Biochemist: What are the two sequences?

Structural biologist: The target is a PAAR domain-containing protein from Burkholderiaceae, possibly just one domain of it: MRKAVVRHGDPTTTGGLVVAQSSKRFDNGKIVALDGDEATCGDCSGIFKILGTGKGMDEKNRCAVVEQDLVLCPCGKNRVLVGKNPGIFIG

The starting binder is a nanobody of 117 residues: QVQLVESGGGLVQPGGSLRLSCAASRSISSFLEVGWYRQAPGKERESVASHFDNGKTRYADSVKGRFTISRDNAKNTVYLQMNSLKPEDTAVYYCTTHERGATEFSWGQGTQVTVSS

Backbone model:
Amino acid sequence: MRKAVVRHGDPTTTGGLVVAQSSKRFDNGKIVALDGDEATCGDCSGIFKILGTGKGMDEKNRCAVVEQDLVLCPCGKNRVLVGKNPGIFIG
Amino acid sequence: QVQLVESGGGLVQPGGSLRLSCAASRSISSFLEVGWYRQAPGKERESVASHFDNGKTRYADSVKGRFTISRDNAKNTVYLQMNSLKPEDTAVYYCTTHERGATEFSWGQGTQVTVSS
Repeated sequence: MRKAVVRHGDPTTTGGLVVAQSSKRFDNGKIVALDGDEATCGDCSGIFKILGTGKGMDEKNRCAVVEQDLVLCPCGKNRVLVGKNPGIFIG
Repeated sequence: QVQLVESGGGLVQPGGSLRLSCAASRSISSFLEVGWYRQAPGKERESVASHFDNGKTRYADSVKGRFTISRDNAKNTVYLQMNSLKPEDTAVYYCTTHERGATEFSWGQGTQVTVSS
């Protein structure tokens, strides 16, 4: 099943947003998120790393973040989603 | 939703300083992130500085040591102190916020900063 690549500003399941600032690639004007980029959490204070699992797309040995990847925050329930106009899919 | 109004932009000589302010229409104490982005003509919008609700800050490499973000929750205001300004800092600067539960960043209208000798 193909999964969309997540970008800077995309939402999370707890009401956070992805903060991806390291990739040189853009998808419809938004920076692509890579493993180790961060996201906020609606239920936790601060910003936390995302475990990217998007095999088949990487940049300098960091794979892409795809929809439903886990945000490593204390609540354990925060996952990234894809926002509007996804243009890159893996799988 | 939240309205953001930037001020403090202008024309300044290289080496000068400016302080940008961003007034929010409601309490910023609940915001997960407040920040500043900039966009120079012909370039993509880039993050400049971010301040998270746990006090952590982030800066673009090109501005570290020269720019300082802060927030004053009592005044619902976010600041960007810009020192040692360079011509390459010329851009429109946007205040941004991420309110808890929002599905997108909120953006102000922008304030022009021009650094020219």

Numbering is sequential along each chain, with no antibody scheme. All structures and effects on binding here come from a prediction model, so they are presumably reasonable guesses rather than measurements.

Biochemist: Where does the nanobody sit?

Structural biologist: It covers the target's glycine-rich strand from Gly15 to Val19, nearby His8, Gly9 and Glu38, and the loop from Thr40 to Ile47. All three CDRs take part, while the binder's framework reaches target His8, Gln21 and Phe26. Each variant is compared with the reference, the best design up to that point.

Biochemist: What does Leu32 to Phe do, in the binder's CDR1?

Structural biologist: It ranks worse. Leu32 rests against target Thr40, and with Phe the model cannot place the binder reliably. A rigid aromatic ring may be too bulky for that spot.

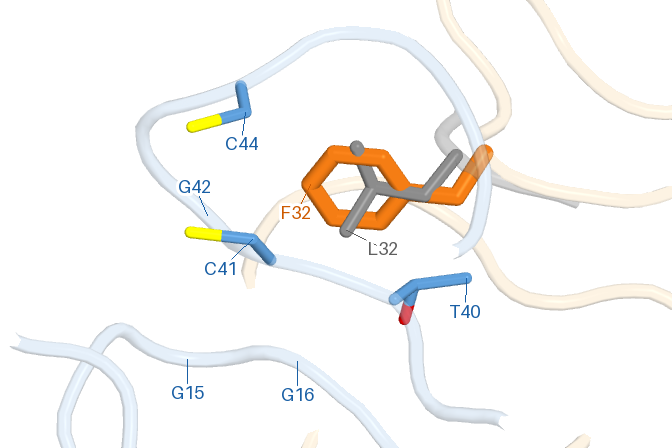
Leu32 to Phe near target Gly15, Thr40 and Cys41, with the old side chain gray, the new one orange and target residues blue. The close-ups each come from a single predicted structure, whose polar contacts are dashed; some don't hold up in repeat predictions, and the text doesn't count them.

Biochemist: And Arg58 to Tyr in CDR2, with Thr103 to Asp in CDR3?

Structural biologist: Computed binding goes down sharply, and no dependable pose emerges. Arg58 forms a salt bridge with target Glu38, which neutral Tyr cannot reproduce, whereas Thr103 only grazes target Gly9 and Leu17. I suspect the lost charge pair, but the two mutations aren't separated.

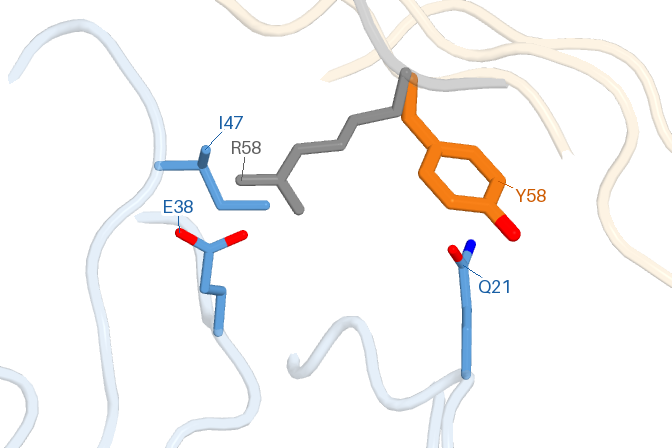
Arg58 to Tyr, overlaid on the earlier design's pose, with target Gln21, Glu38 and Ile47.

Biochemist: What if Arg58 to Tyr comes with Leu32 to Gln?

Structural biologist: That pair is predicted to destabilize the complex greatly, again leaving the pose uncertain. Besides giving up the charge opposite target Glu38, it puts a polar amide where Leu lies against Thr40. Arg58 to Tyr is common to both large drops, though Gln could contribute here.

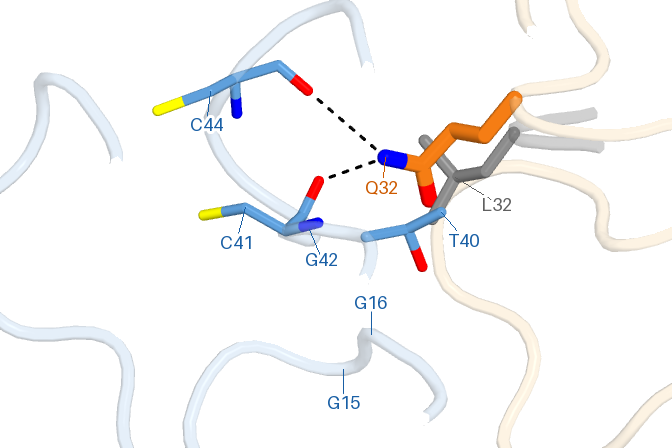
Leu32 to Gln beside target Gly15, Thr40 and Cys41.

Biochemist: How about Leu32 to Ile together with Glu104 to Leu in CDR3?

Structural biologist: The variant ranks worse, with no trustworthy pose. Ile keeps a hydrocarbon side chain for target Thr40, while Leu104 removes the acid that pairs with target Lys84. The second is the larger chemical change, but this variant alone cannot assign the blame.

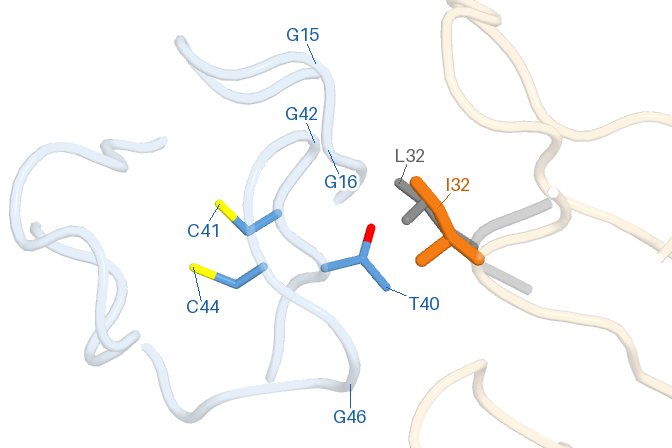
Leu32 to Ile with target Gly16, Thr40 and Gly46.

Biochemist: What happens with Phe105 to Asp, also in CDR3?

Structural biologist: Computed binding goes down. The Phe ring lies against target His8, Gly9 and Leu17, and with Asp the binder has no settled position. A short, charged side chain is probably a poor cover for the nonpolar Leu17.

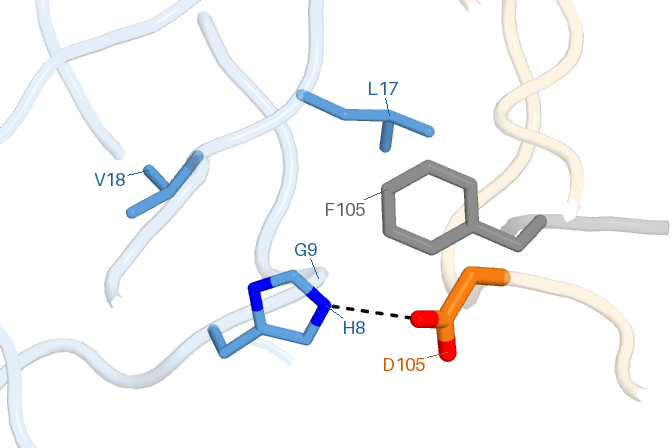
Phe105 to Asp near target His8, Gly9 and Leu17.

Biochemist: And Phe105 to Val, combined with Lys56 to Phe in CDR2?

Structural biologist: Together they rank far worse, and the model is unsure how the chains meet. Val is hydrophobic but may be too short to reach target Leu17. Lys56 only brushes target Ile47, yet exchanging its charge for a ring could carry its own cost.

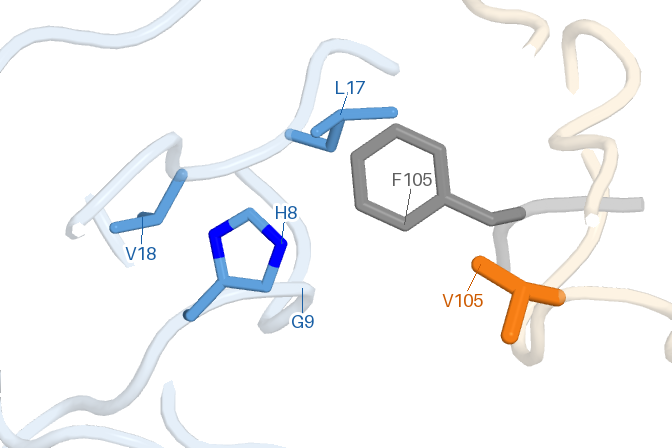
Phe105 to Val near target His8, Gly9 and Leu17.

Biochemist: What about His98 to Trp in CDR3?

Structural biologist: It is predicted to destabilize the complex. His98 lies over target Gly16 and Leu17 and hydrogen-bonds to Thr40 and the Gly15 backbone. Trp yields no reliable pose, perhaps because its double ring cannot fit so close to the strand.

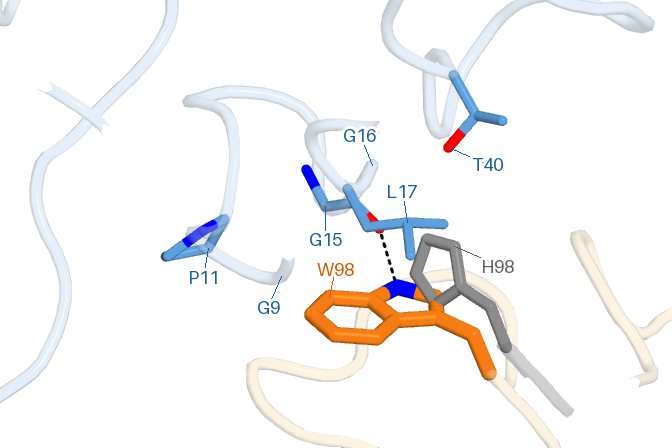
His98 to Trp among target Gly15, Gly16, Leu17 and Thr40.

Biochemist: What does Leu32 to Ile do by itself?

Structural biologist: Computed binding goes up, and this becomes the reference. Ile rests on target Thr40 just as Leu does, and branching closer to the backbone may suit the space better. The contacts don't really explain the gain, since binder His98 loses its hydrogen bond to Thr40, Arg100 its packing against Gly42, and Phe105 its contact with His8. The result does point to Glu104 to Leu as the liability in the earlier pair.

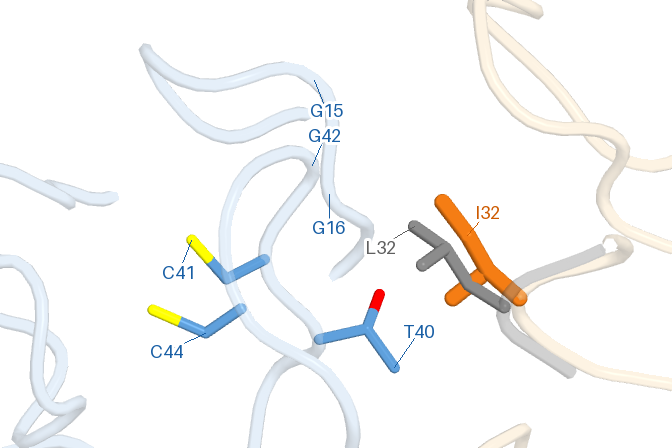
Leu32 to Ile beside target Gly15, Thr40 and Cys41.

Biochemist: With Ile32 in place, how do Phe52 to Val and Asp53 to Pro fare in CDR2?

Structural biologist: They rank much worse, without a credible pose. Phe52 spreads across target Val19, Thr40 and Ile47, while Asp53 hydrogen-bonds to Ser45 and the Gly46 backbone. Val offers less nonpolar surface, and Pro lacks the carboxylate and restricts the loop's shape. Either could account for the drop.

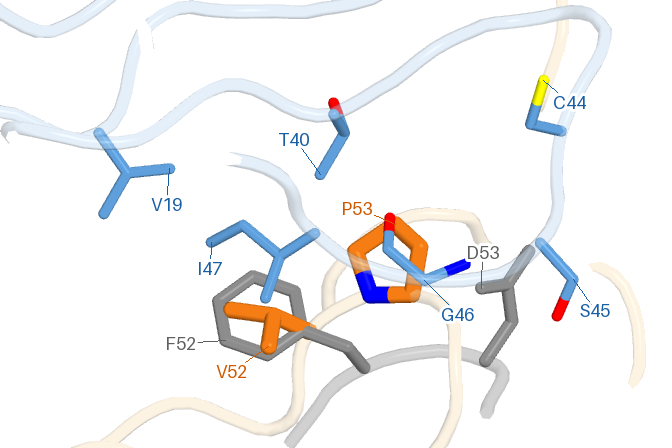
Phe52 to Val and Asp53 to Pro, overlaid on the earlier design's pose, with target Val19, Thr40, Ser45, Gly46 and Ile47.

Biochemist: And Ala102 to Ile in CDR3?

Structural biologist: Computed binding goes down. Both side chains make only glancing contact with target Gly15, so the added bulk finds nothing to nestle against. The contacts leave the loss itself unexplained.

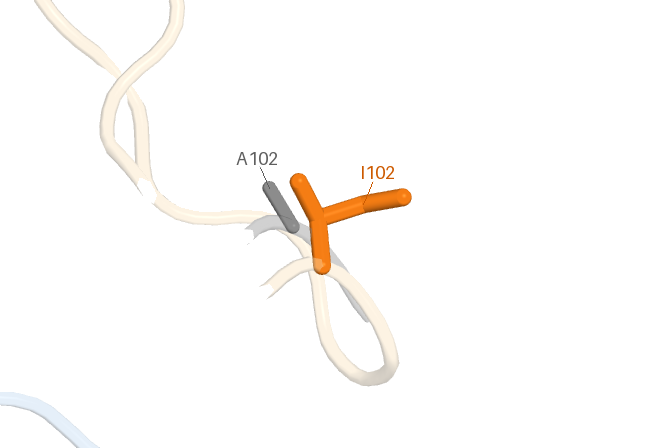
Ala102 to Ile, with no target residue near enough to be drawn.

Biochemist: What comes of Phe105 to Arg?

Structural biologist: It is predicted to stabilize the complex, and Arg105 joins Ile32 in the reference. Like Phe, Arg lies against target Leu17, so that contact does not require an aromatic ring. Its long stem and flat guanidinium may cover the leucine while leaving the charge exposed to water. No new salt bridge appears to explain the gain.

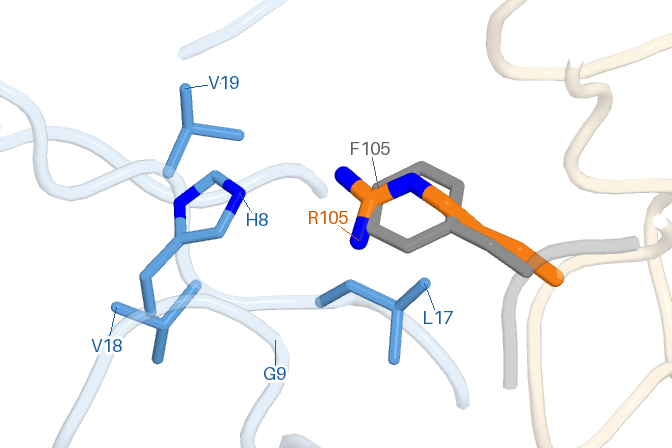
Phe105 to Arg near target His8, Leu17 and Val19.

Biochemist: How about Lys56 to Met, with Arg100 to Leu in CDR3?

Structural biologist: That variant ranks far worse and cannot be positioned with confidence. Lys56 hardly meets target Ile47, but Arg100 hydrogen-bonds to the backbone of Gly42, and a Leu side chain has no donor to offer. Arg100 is the likelier source, though both mutations remove a positive charge.

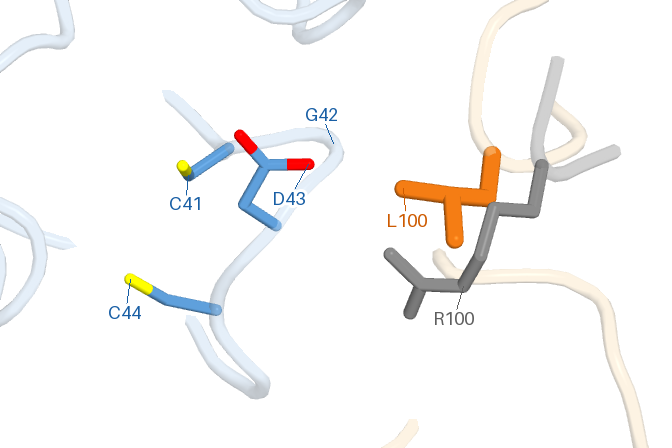
Arg100 to Leu, overlaid on the earlier design's pose, with target Cys41, Gly42 and Asp43.

Biochemist: And Arg100 to Gly alone?

Structural biologist: Computed binding falls steeply, and the pose is again doubtful, so changing this position is enough for a large loss. Gly leaves no side chain to reach the backbone of target Gly42, and it may also loosen CDR3.

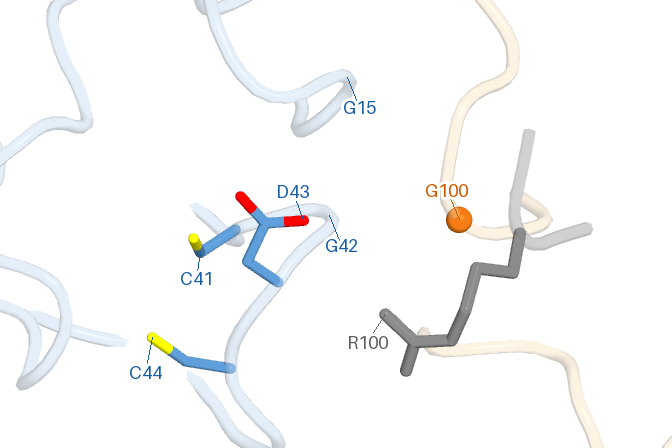
Arg100 to Gly beside target Cys41, Gly42 and Asp43.

Biochemist: What does Asn54 to Gln do in CDR2?

Structural biologist: It is predicted to destabilize the complex strongly. Both amides sit against target Ser45 and Gly46, so the contacts don't reveal why. The extra methylene might crowd that loop, or the binder's own turn may prefer Asn, which tolerates unusual backbone angles.

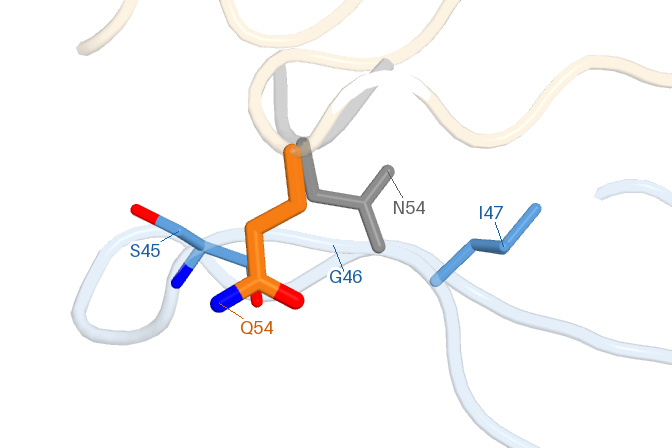
Asn54 to Gln with target Ser45, Gly46 and Ile47.

Biochemist: And Thr103 to Asp together with Glu104 to Asp?

Structural biologist: The pair ranks better, and both enter the reference. Position 103 skims target Leu17 before and after. Glu104 by now has no consistent partner on the target, and Asp104 only just reaches Leu17. Elsewhere, binder Arg100 gains a hydrogen bond to the Cys41 backbone, and binder Ser47 settles against Gln21. The benefit may be indirect, through the shape of CDR3, and neither mutation can take the credit alone.

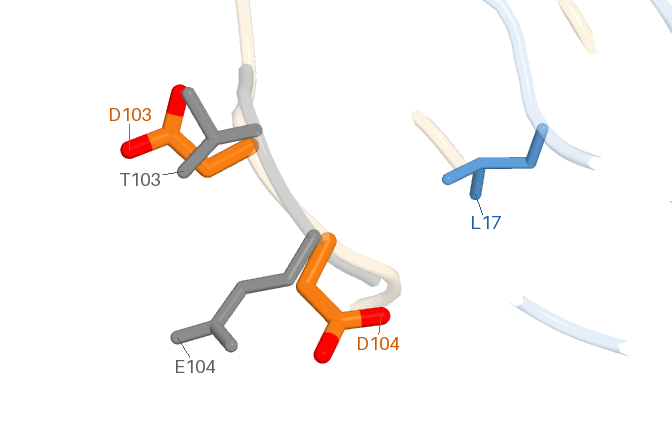
Thr103 to Asp and Glu104 to Asp near target Leu17.

Biochemist: What about His98 to Gly?

Structural biologist: Computed binding goes down a long way, with no convincing pose. His98 still covers target Gly16 and Leu17, and removing the ring presumably leaves a gap. Since Trp also ranks worse, this spot seems to favor an intermediate size.

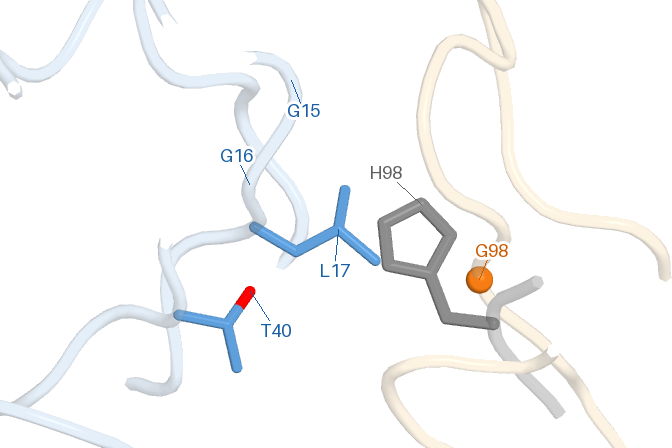
His98 to Gly with target Gly15, Gly16, Leu17 and Thr40.

Biochemist: How does Arg58 to Ile fare?

Structural biologist: It ranks far worse. The salt bridge with target Glu38 gives way to faint contacts with Val19, Gln21, Glu38 and Ile47. Binder Phe52 picks up Val19, but in the framework Glu44 loses its packing on target Phe26, as does Ser47 on Gln21. Along with both Tyr58 variants, this suggests that the charge pair anchors the binder.

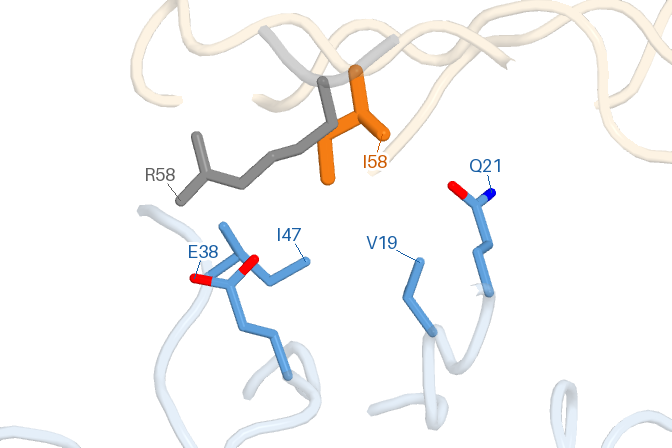
Arg58 to Ile among target Val19, Gln21, Glu38 and Ile47.

Biochemist: And Arg100 to Gln?

Structural biologist: A large destabilization is predicted, and the binder's placement becomes uncertain. Arg100 now hydrogen-bonds to the backbones of both target Cys41 and Gly42. Gln can donate hydrogen bonds too, but it is shorter and neutral. Taken with the Leu and Gly variants, that hints at a need for Arg's reach, its charge or its multiple donors.

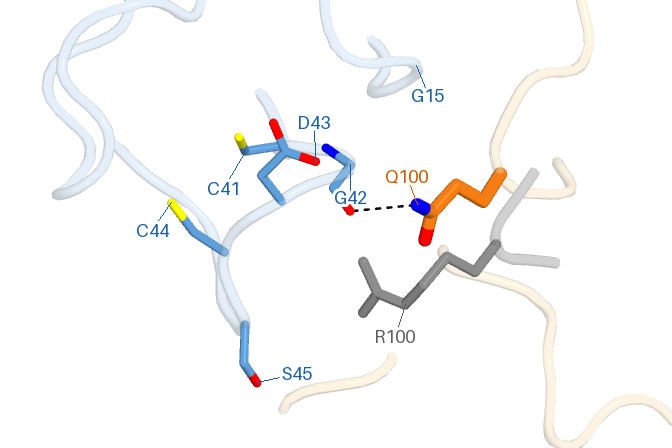
Arg100 to Gln beside target Cys41, Gly42 and Asp43.

Biochemist: What does Arg105 to Lys do?

Structural biologist: Computed binding goes down. Lys still lies on target Leu17, but the framework loses its packing of Glu44 on Phe26 and of Ser47 on Gln21. Positive charge alone doesn't seem to suffice, and Arg's broad, flat end may seat the binder better.

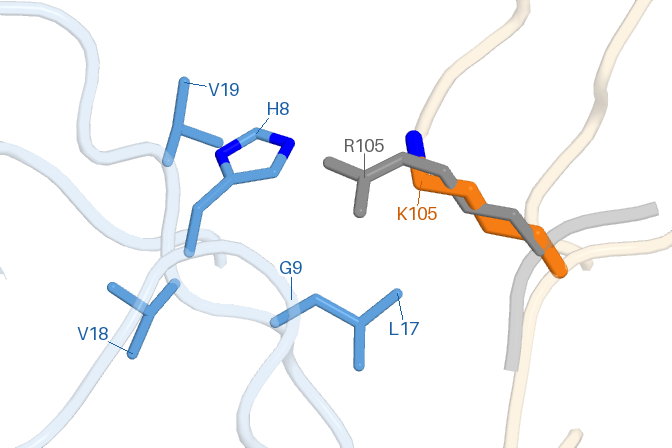
Arg105 to Lys near target His8, Leu17 and Val19.

Biochemist: Which design comes out best overall?

Structural biologist: The one carrying Leu32 to Ile, Thr103 to Asp, Glu104 to Asp and Phe105 to Arg. It ranks far better than the start, and its interface is predicted with confidence: QVQLVESGGGLVQPGGSLRLSCAASRSISSFIEVGWYRQAPGKERESVASHFDNGKTRYADSVKGRFTISRDNAKNTVYLQMNSLKPEDTAVYYCTTHERGADDRSWGQGTQVTVSS

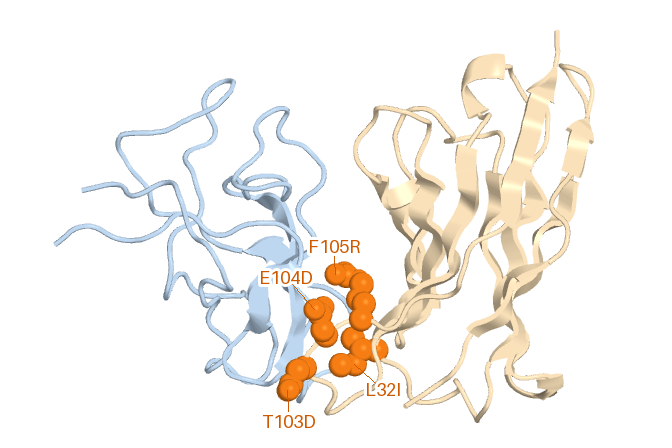
The whole final complex, with the target pale blue, the binder pale orange and side chains that differ from the start as orange spheres.

Biochemist: So what does this target want from a binder?

Structural biologist: The predictions favor two arginine anchors, Arg58 pairing with target Glu38 and Arg100 bonding to the backbone of Cys41 and Gly42. They favor close fits as well: branched Ile32 on target Thr40, the medium-sized ring of His98 over Gly16 and Leu17, and a long, flat-ended Arg105 on Leu17.

In CDR2, they favor keeping aromatic Phe52 on target Thr40 and Ile47, and short, polar Asp53 and Asn54 against Ser45 and Gly46, although 52 and 53 are only varied together. The aspartates at 103 and 104 help as a pair, probably indirectly. Framework Tyr37, Glu44 and Ser47 meet target His8, Phe26 and Gln21, respectively, but are never varied.

The predictions argue against replacing either anchor, putting larger rings at 32 or 98, removing the side chain at 98, lengthening 54, or shortening 105. They also discourage hydrophobic bulk at 102 and probably 104, where there is little target surface to bury it.